# Designing a nanobody against nucleoid-associated protein EG19_04065

The target is nucleoid-associated protein EG19_04065 from Thermoanaerobaculum.

Target sequence: MKIQELLRQAQKAQESLQQQLSQLEVEGRAGGGLVVVRLNGLKELKGVSFEPSALTEADAELLAEMVKVAWEEAAREADAKAKGLLASMGLPGGLF

Starting nanobody, numbered sequentially: EVQLVESGGGLVQAGGSLRLSCVASGITISKALLAWYRQPPGNERDWVATIYRPSTNYADSVKGRFTVSRDNAKNTLYLQMNSLEPEDTATYYCWDIKNRIWGQGTLVTVSS

The two are predicted to dock like this:
């Protein structure tokens, strides 16, 4: 197989991976669900949700910390799904 | 300096009850978001319950059996655990989300 064909196949695989990751959704939670962060598989932010009680009781600093905690959990889930997707596609541990 | 100290763990038979305590210093517990987590042997920490102001929330696996509460005068968080099952065996931790501070944990063993 010529080097140009290998590069073309690798580029198609990377584009397919990015497309599939962009369609995956994950979420992370803080405070048992007081804050929920949603990401896609590329860790792009898709949304942030708050329980009404979190908005009426928390100060801004606590709300911000909860968003960070929820984002961290969602990011771990995104990494786990990306790893599983790479394995199912037969791709070597690669970069995305 | 924020410190959390759990106590009240021990050995209990299935179906039994136990109350855990978490004494806080360096924070005002009535204004804090506090949570109970548990770490079963050989596993990761799992969320159990959260209390913030009047709001409480529970993991599905403990809902109806566990109750989180606090005593503001003693600056102490409680976890009342009823109808204990062997699957509740774990080290229980309290956690202050704002400061990212954990207690040292208290071991609960539920025998069948």
């Amino acid at each position: 197989m010529k080097i140009q064909e290998l590069l073309r196949q690798a580029q198609k695989a990377q584009e397919s991976l990015q497309q599939q990751l962009s369609q995956l959704e994950v979420e992370g939670r803080a405070g048992g669900g007081l804050v929920v962060v949603r990401l896609n598989g590329l860790k792009e932010l898709k949304g942030v949700s708050f329980e009404p009680s979190a908005l009426t009781e928390a100060d801004a600093e606590l709300l911000a910390e909860m968003v960070k905690v929820a984002w961290e959990e969602a990011a771990r889930e995104a990494d786990a799904k990306a790893k599983g997707l790479l394995a199912s596609m037969g791709l070597p541990g690669g970069l995305f | 300096e924020v410190q959390l100290v759990e106590s009240g763990g021990g050995l209990v038979q299935a179906g039994g009850s136990l109350r855990l305590s978490c004494v806080a210093s360096g924070i005002t517990i009535s204004k804090a978001l506090l949570a109970w987590y548990r770490q079963p042997p050989g596993n990761e920490r799992d969320w159990v319950a959260t209390i913030y102001r009047p709001s409480t929330n529970y993991a599905d696996s403990v809902k109806g059996r566990f109750t989180v509460s606090r005593d503001n005068a003693k600056n102490t968080l409680y976890l009342q655990m009823n109808s204990l099952e062997p699957e509740d065996t774990a080290t229980y931790y309290c956690w202050d989300i704002k400061n990212r501070i954990w207690g040292q944990g208290t071991l609960v063993t539920v025998s069948s």

All structures and outcomes here are computed predictions, and no binding has been measured.

## CDR3 and the target helix

What does I97L, in CDR3, do to the starting design?

Prediction: The mutant ranks higher and becomes the reference. Leucine keeps isoleucine's contacts with target M66 and V69 and also reaches E65. Branching farther from the backbone probably suits this helical surface. Elsewhere, binder R100 gains contact with target V69, while CDR2 loses hydrogen bonds to the backbone of target G31 and E57.

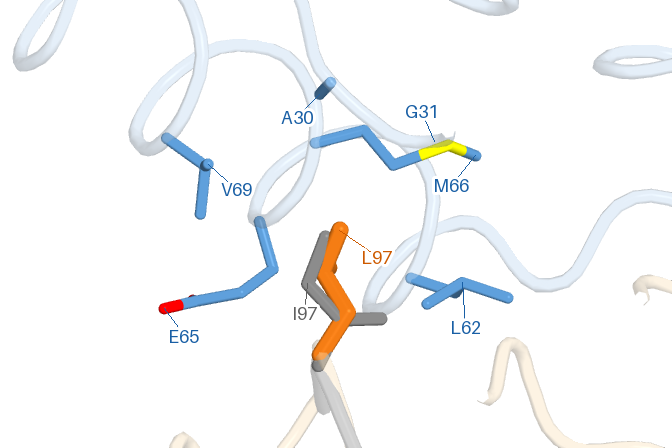
I97L near target E65, M66 and V69, with the old side chain gray, the new one orange and target residues blue. Dashes in these pictures mark polar contacts in a single prediction; a bond that most other predictions lack is treated as absent in the text.

How does Y52S+L97F compare with this reference?

Prediction: It is expected to be a much weaker binder, and cannot be placed reliably on the target. In the reference, Y52 of CDR2 rests against target L34, A54 and L62, and L97 against E65, M66 and V69. Serine may leave a gap, or phenylalanine may crowd the helix.

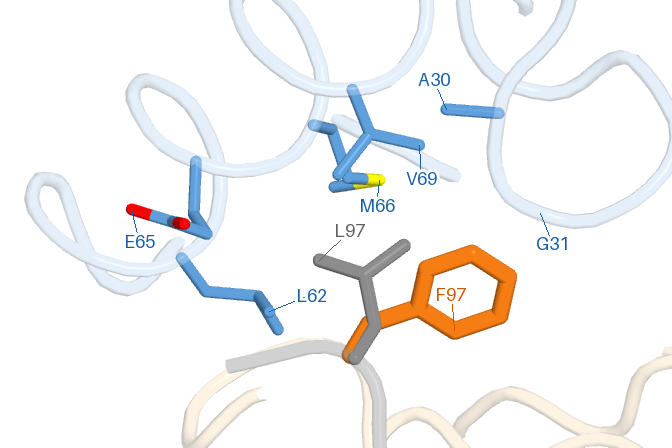
L97F beside target E65, M66 and V69, overlaid on the reference pose.

## CDR1 and CDR2 around target L62

What follows from L33V+Y52N+R53H?

Prediction: The mutant ranks far lower, with no trustworthy binding arrangement. Binder L33, in CDR1, touches target G31, L62 and M66 in the reference, and R53, in CDR2, forms a salt bridge and a backbone hydrogen bond with target E57. Smaller residues at 33 and 52 plausibly uncover the hydrophobic patch, and mostly uncharged histidine is a poor substitute in a salt bridge.

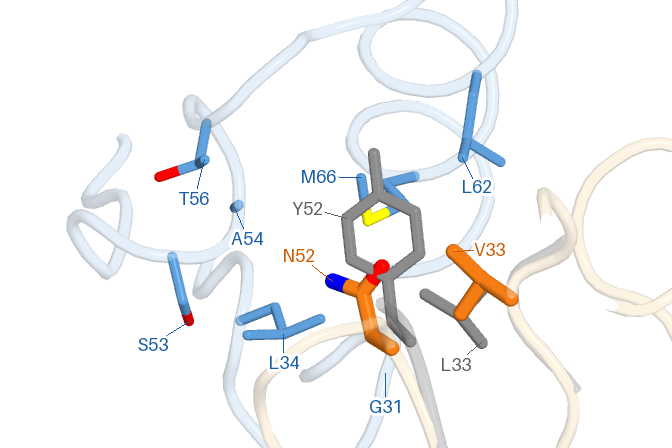
Y52N and L33V near target L34, L62 and M66, overlaid on the reference pose.

And if the substitutions are L33N+Y52I+L97I?

Prediction: Predicted binding is much weaker, and the pose is uncertain. Position 97 merely returns to its starting residue, so suspicion falls on the other substitutions. Polar asparagine replaces a leucine facing target L62 and M66, and isoleucine lacks the broad ring that covers target L34 and L62.

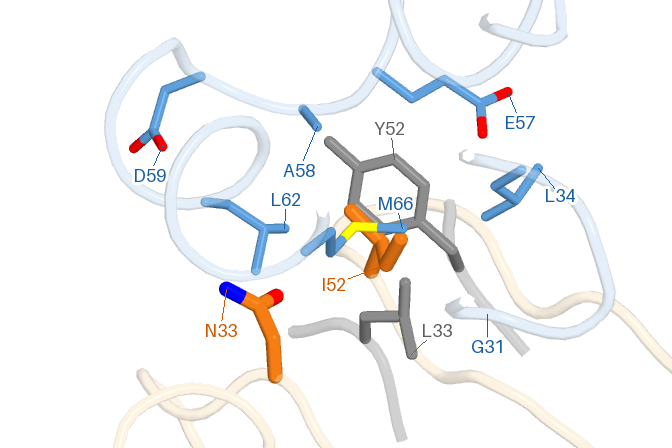
Y52I and L33N with target G31, L34, L62 and M66.

What is the effect of Y52F+S55I, both in CDR2?

Prediction: The modelled interaction gets much stronger, and this mutant is the new reference. Without the hydroxyl, the ring at 52 keeps target L62 and trades L34 and A54 for E57 and A58. Serine at 55 only grazes target S53, whereas isoleucine lies against S53 and E57. Binder N57 moves its hydrogen bond from the backbone of target G32 to G31. Better nonpolar coverage is a likely explanation, though neither substitution can be credited alone.

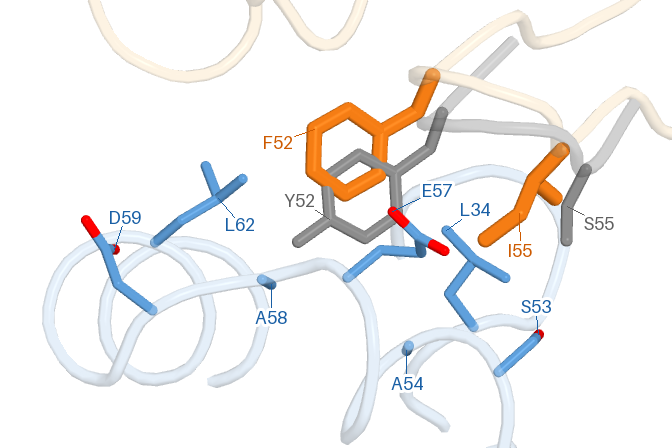
Y52F and S55I beside target S53, E57, A58 and L62.

## CDR2 and the charged edge of CDR3

Where does I55N+L97M+R100E rank?

Prediction: It ranks far below the reference and has no dependable pose. Binder R100, in CDR3, forms salt bridges with target E65 and E72, so glutamate here would probably be repelled. Asparagine also takes away the nonpolar side chain at 55, and methionine reshapes the contact with target M66 and V69.

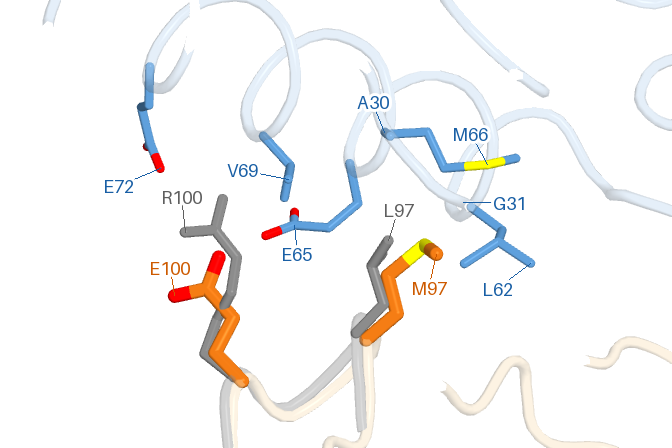
L97M and R100E near target E65, M66, V69 and E72, overlaid on the reference pose.

How does F52W+R100K fare?

Prediction: The pair is predicted to be strongly deleterious, leaving the binder's position unresolved. Tryptophan may be too large for the space F52 occupies among target E57, A58 and L62. Lysine keeps the charge but lacks arginine's broad guanidinium group, which may be needed to engage both target E65 and E72.

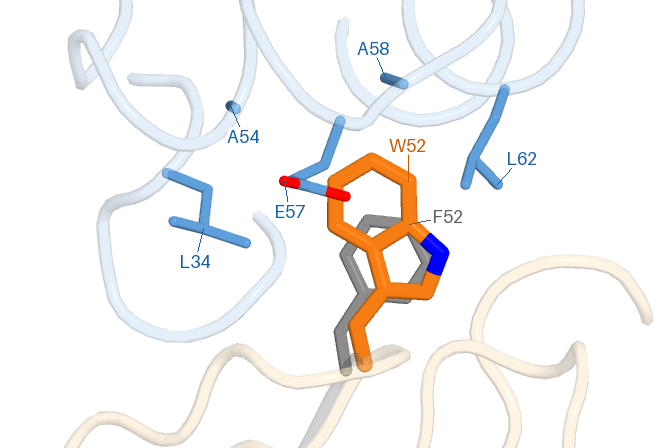
F52W among target L34, E57, A58 and L62.

What happens with L33I+R53G?

Prediction: Predicted binding is weaker. Isoleucine retains leucine's contact with target M66 and adds L62, while binder F52 gains target L34. Glycine, however, loses arginine's contact with target E57. That loss, or a more flexible CDR2, may outweigh the added contacts.

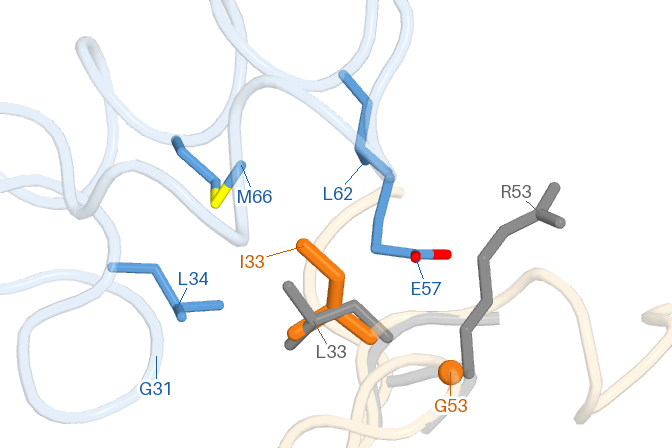
L33I and R53G with target E57, L62 and M66.

What does F52L+I55T+T56L do to CDR2?

Prediction: The mutant is expected to be a weaker binder. Leucine at 52 keeps target E57 and gains L34, but loses A58 and L62. Threonine at 55 stays against target S53 and hydrogen-bonds to E57, and position 56 has no lasting target contact before or after. The new hydrogen bond apparently does not repay the lost nonpolar coverage.

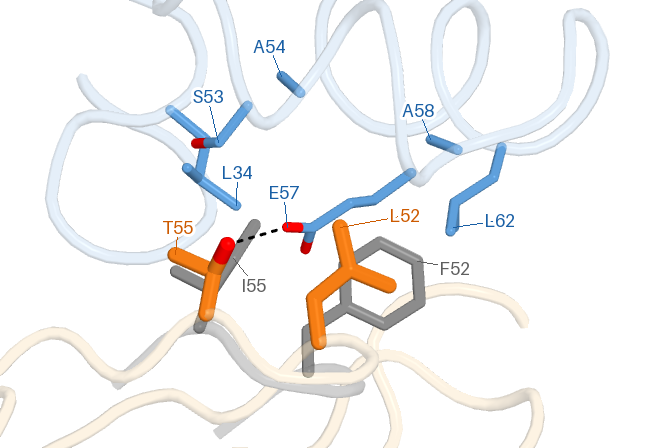
F52L and I55T near target L34, S53, E57, A58 and L62.

What is the effect of R100W alone?

Prediction: The modelled interaction gets much weaker, and no reliable pose emerges. Here the loss belongs to a single position. Tryptophan might cover target V69 as arginine does, but it cannot form the salt bridges with E65 and E72. Those bridges seem to outweigh any repulsion between arginine and nearby target K68, although the ring's bulk may also hurt.

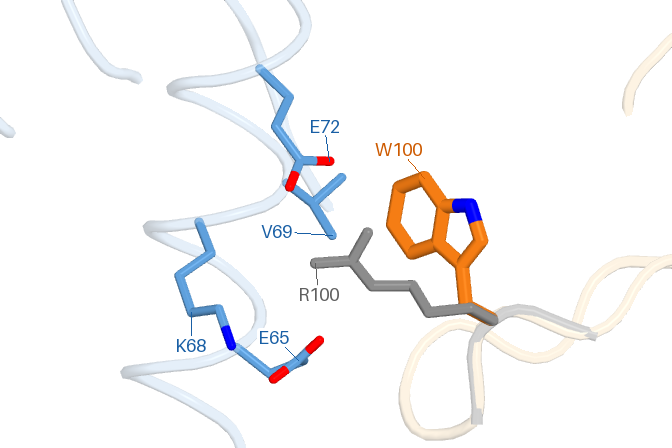
R100W beside target E65, K68, V69 and E72, overlaid on the reference pose.

How does R53L+N57G+R100K compare?

Prediction: It ranks far lower, without a credible placement. Leucine removes a positive charge beside target E57, and glycine has no side chain to reach the backbone of target G31. R100K again accompanies a large loss, which suggests that charge alone is insufficient there, but the other substitutions could be responsible.

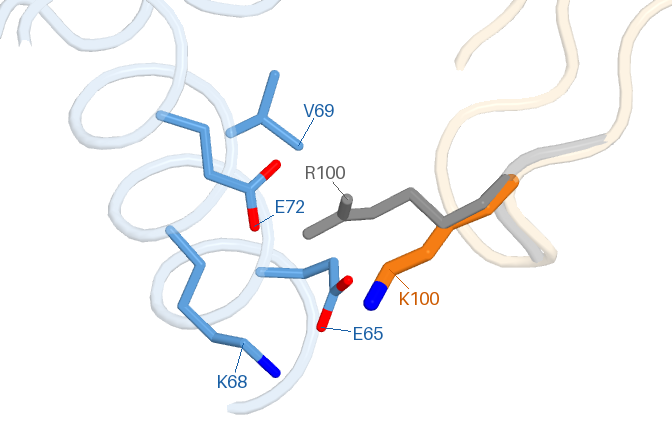
R100K with target E65, K68, V69 and E72, overlaid on the reference pose.

## The hydrophobic patch and its rim

What comes of I29V+R53K+K98M?

Prediction: The combination is predicted to be beneficial and becomes the reference. In CDR3, methionine at 98 gives up lysine's salt bridge with target E61 but lies along E61, L62 and E65. Lysine at 53 keeps the contact with target E57 and adds a hydrogen bond to its backbone. Position 29, in CDR1, stays clear of the target. Methionine may help by covering L62 and the glutamates' nonpolar stems, but its share of the gain is not isolated.

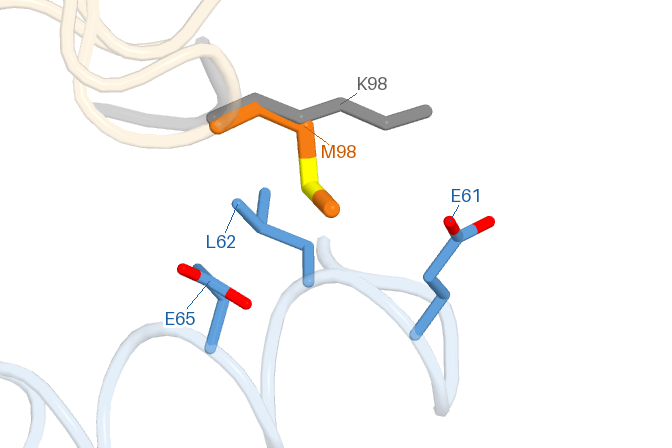
K98M beside target E61, L62 and E65.

What does I55L+L97D do to this reference?

Prediction: Predicted binding is much weaker, and the binder shifts. Aspartate at 97 keeps only target V69, losing E65 and M66. Leucine at 55 leaves target S53 and reaches L62 and M66, which binder L33 no longer touches. A negative charge between hydrophobic residues and target E65 is a plausible cause of the slide.

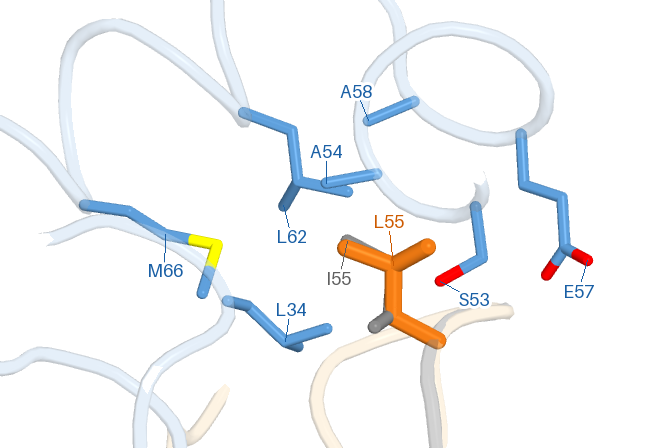
I55L near target L34, E57, L62 and M66, with the old binder overlaid on the new pose.

What about L97F by itself?

Prediction: It is expected to be a much weaker binder. Phenylalanine keeps target E65, M66 and V69 and adds L62, but binder W95 loses target V69, I55 loses target L34, and the hydrogen bond to target G31 passes from binder N57 to T50. The ring may wedge its neighbours away, so more contact at one position need not improve the whole interface.

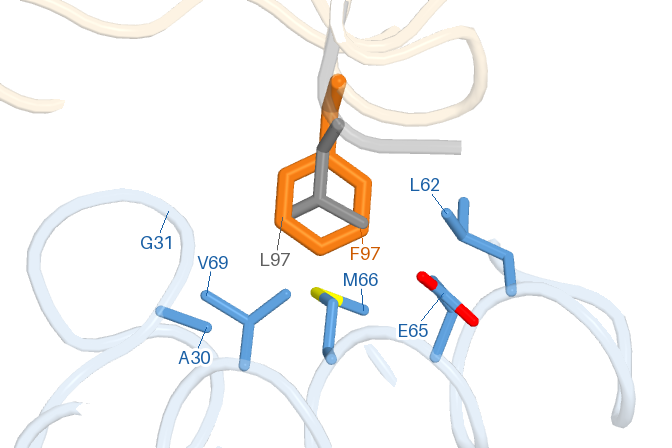
L97F with target L62, E65, M66 and V69.

Where does L33E+I55L+L97P rank?

Prediction: The mutant ranks far lower and adopts a different pose. Glutamate at 33 leaves target L62 and M66 for A30 and a hydrogen bond to the backbone of G31. Proline at 97 abandons leucine's site and only brushes target R76, while leucine at 55 moves onto target L62 and M66. A charge at 33 and a constrained backbone at 97 probably both disfavor the original arrangement.

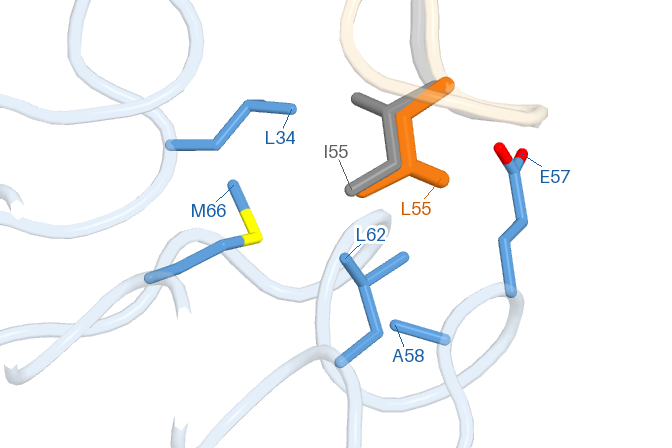
I55L near target L34, E57, L62 and M66, with the old binder superposed on the new pose.

How does L33I+L97G+R100K fare?

Prediction: These substitutions are predicted to be highly deleterious, and the pose is unsettled. Glycine removes the side chain that covers target M66 and V69, and lysine may weaken the neighbouring salt bridges. L33I is compatible with a defined pose in an earlier mutant, so the CDR3 changes are likelier causes.

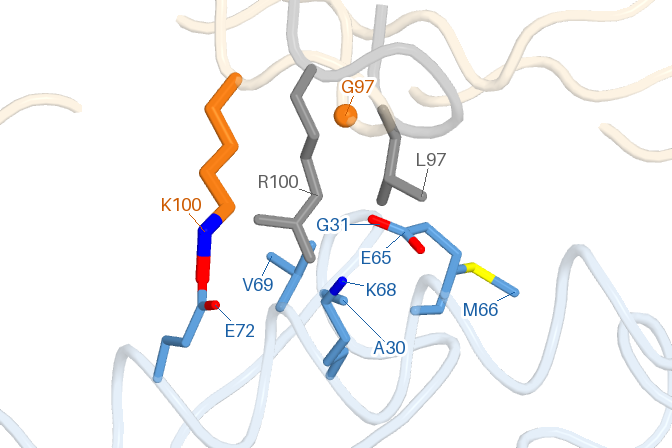
R100K and L97G with target E65, M66, V69 and E72.

What follows from L33F+F52L+N57H?

Prediction: The modelled interaction gets far weaker. Phenylalanine at 33 keeps leucine's contacts and adds target L34, but leucine at 52 holds only target L62, losing E57 and A58. Histidine at 57 touches target G32 and L34 in place of asparagine's hydrogen bond to G31, a bond that binder T50 picks up. Binder K53 also stops resting against target E57. A ring at 33 apparently does not make up for a loosened CDR2.

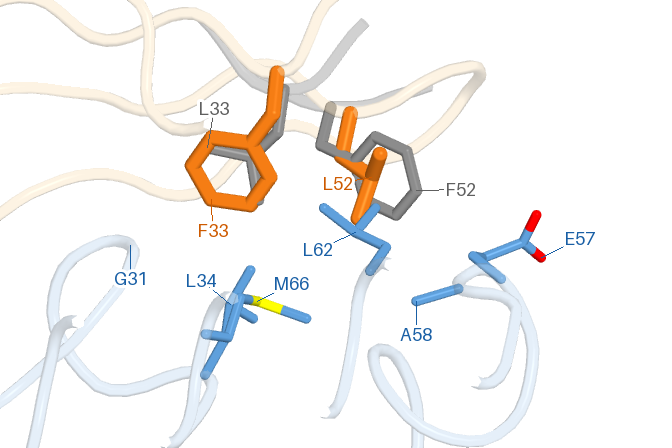
L33F and F52L among target L34, E57, A58, L62 and M66.

What is the effect of K53D+P54L+N57K?

Prediction: Predicted binding is much weaker. Aspartate at 53 loses lysine's hold on target E57 and puts a like charge beside it, and leucine at 54 loses proline's contact with the same residue. Lysine at 57 trades the hydrogen bond to target G31 for contact with G32 and L34 and a salt bridge with E51. That bridge seemingly cannot offset the losses around E57.

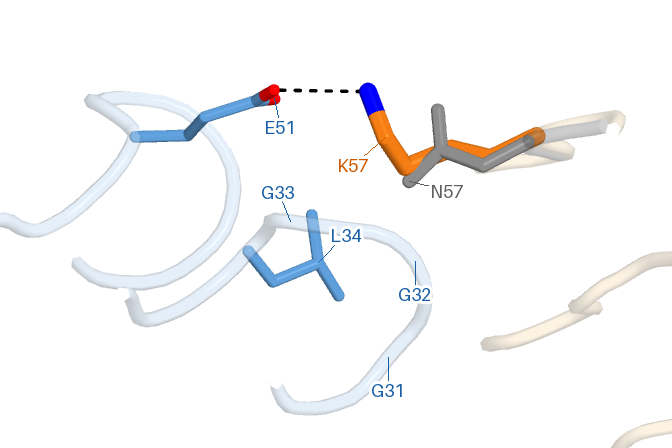
N57K near target G31, G32, L34 and E51.

## What the target wants from a binder

The best design overall carries I29V+Y52F+R53K+S55I+I97L+K98M. It ranks far higher than the starting nanobody, and its interface is modelled with confidence.

Final sequence: EVQLVESGGGLVQAGGSLRLSCVASGITVSKALLAWYRQPPGNERDWVATIFKPITNYADSVKGRFTVSRDNAKNTLYLQMNSLEPEDTATYYCWDLMNRIWGQGTLVTVSS

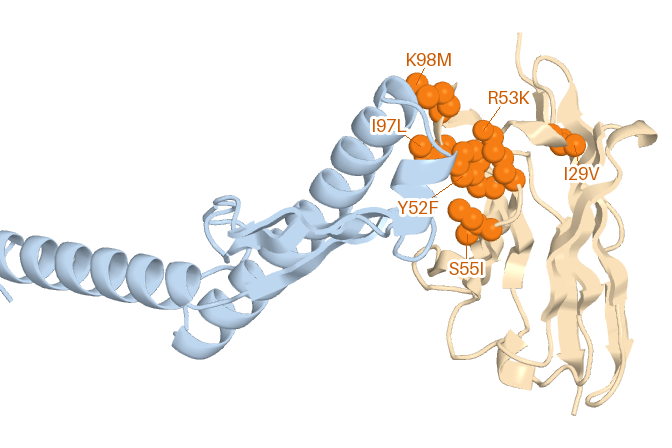
The final complex, with the target pale blue, the binder pale orange and side chains that differ from the start as orange spheres.

The predictions favor nonpolar side chains of well-matched size over target L62, M66 and V69. Binder L33, F52, W95, L97 and M98 supply this cover, with I55 extending it toward target L34 and S53. The most direct evidence is at 97, where leucine outranks both isoleucine and phenylalanine.

At the rim, they favor arginine at 100 for target E65 and E72, and lysine or arginine at 53 followed by proline at 54 for target E57. The target's G31–G32 loop is met by binder W47, T50 and the hydrogen bond from N57.

The predictions disfavor phenylalanine at 97 and tryptophan at 100, each tested alone. From combined substitutions, and so less certainly, they also argue against polar or charged residues at 33 and 97, glycine or proline at 97, losing the six-membered ring's fit at 52, an acid at 53, and lysine or glutamate at 100.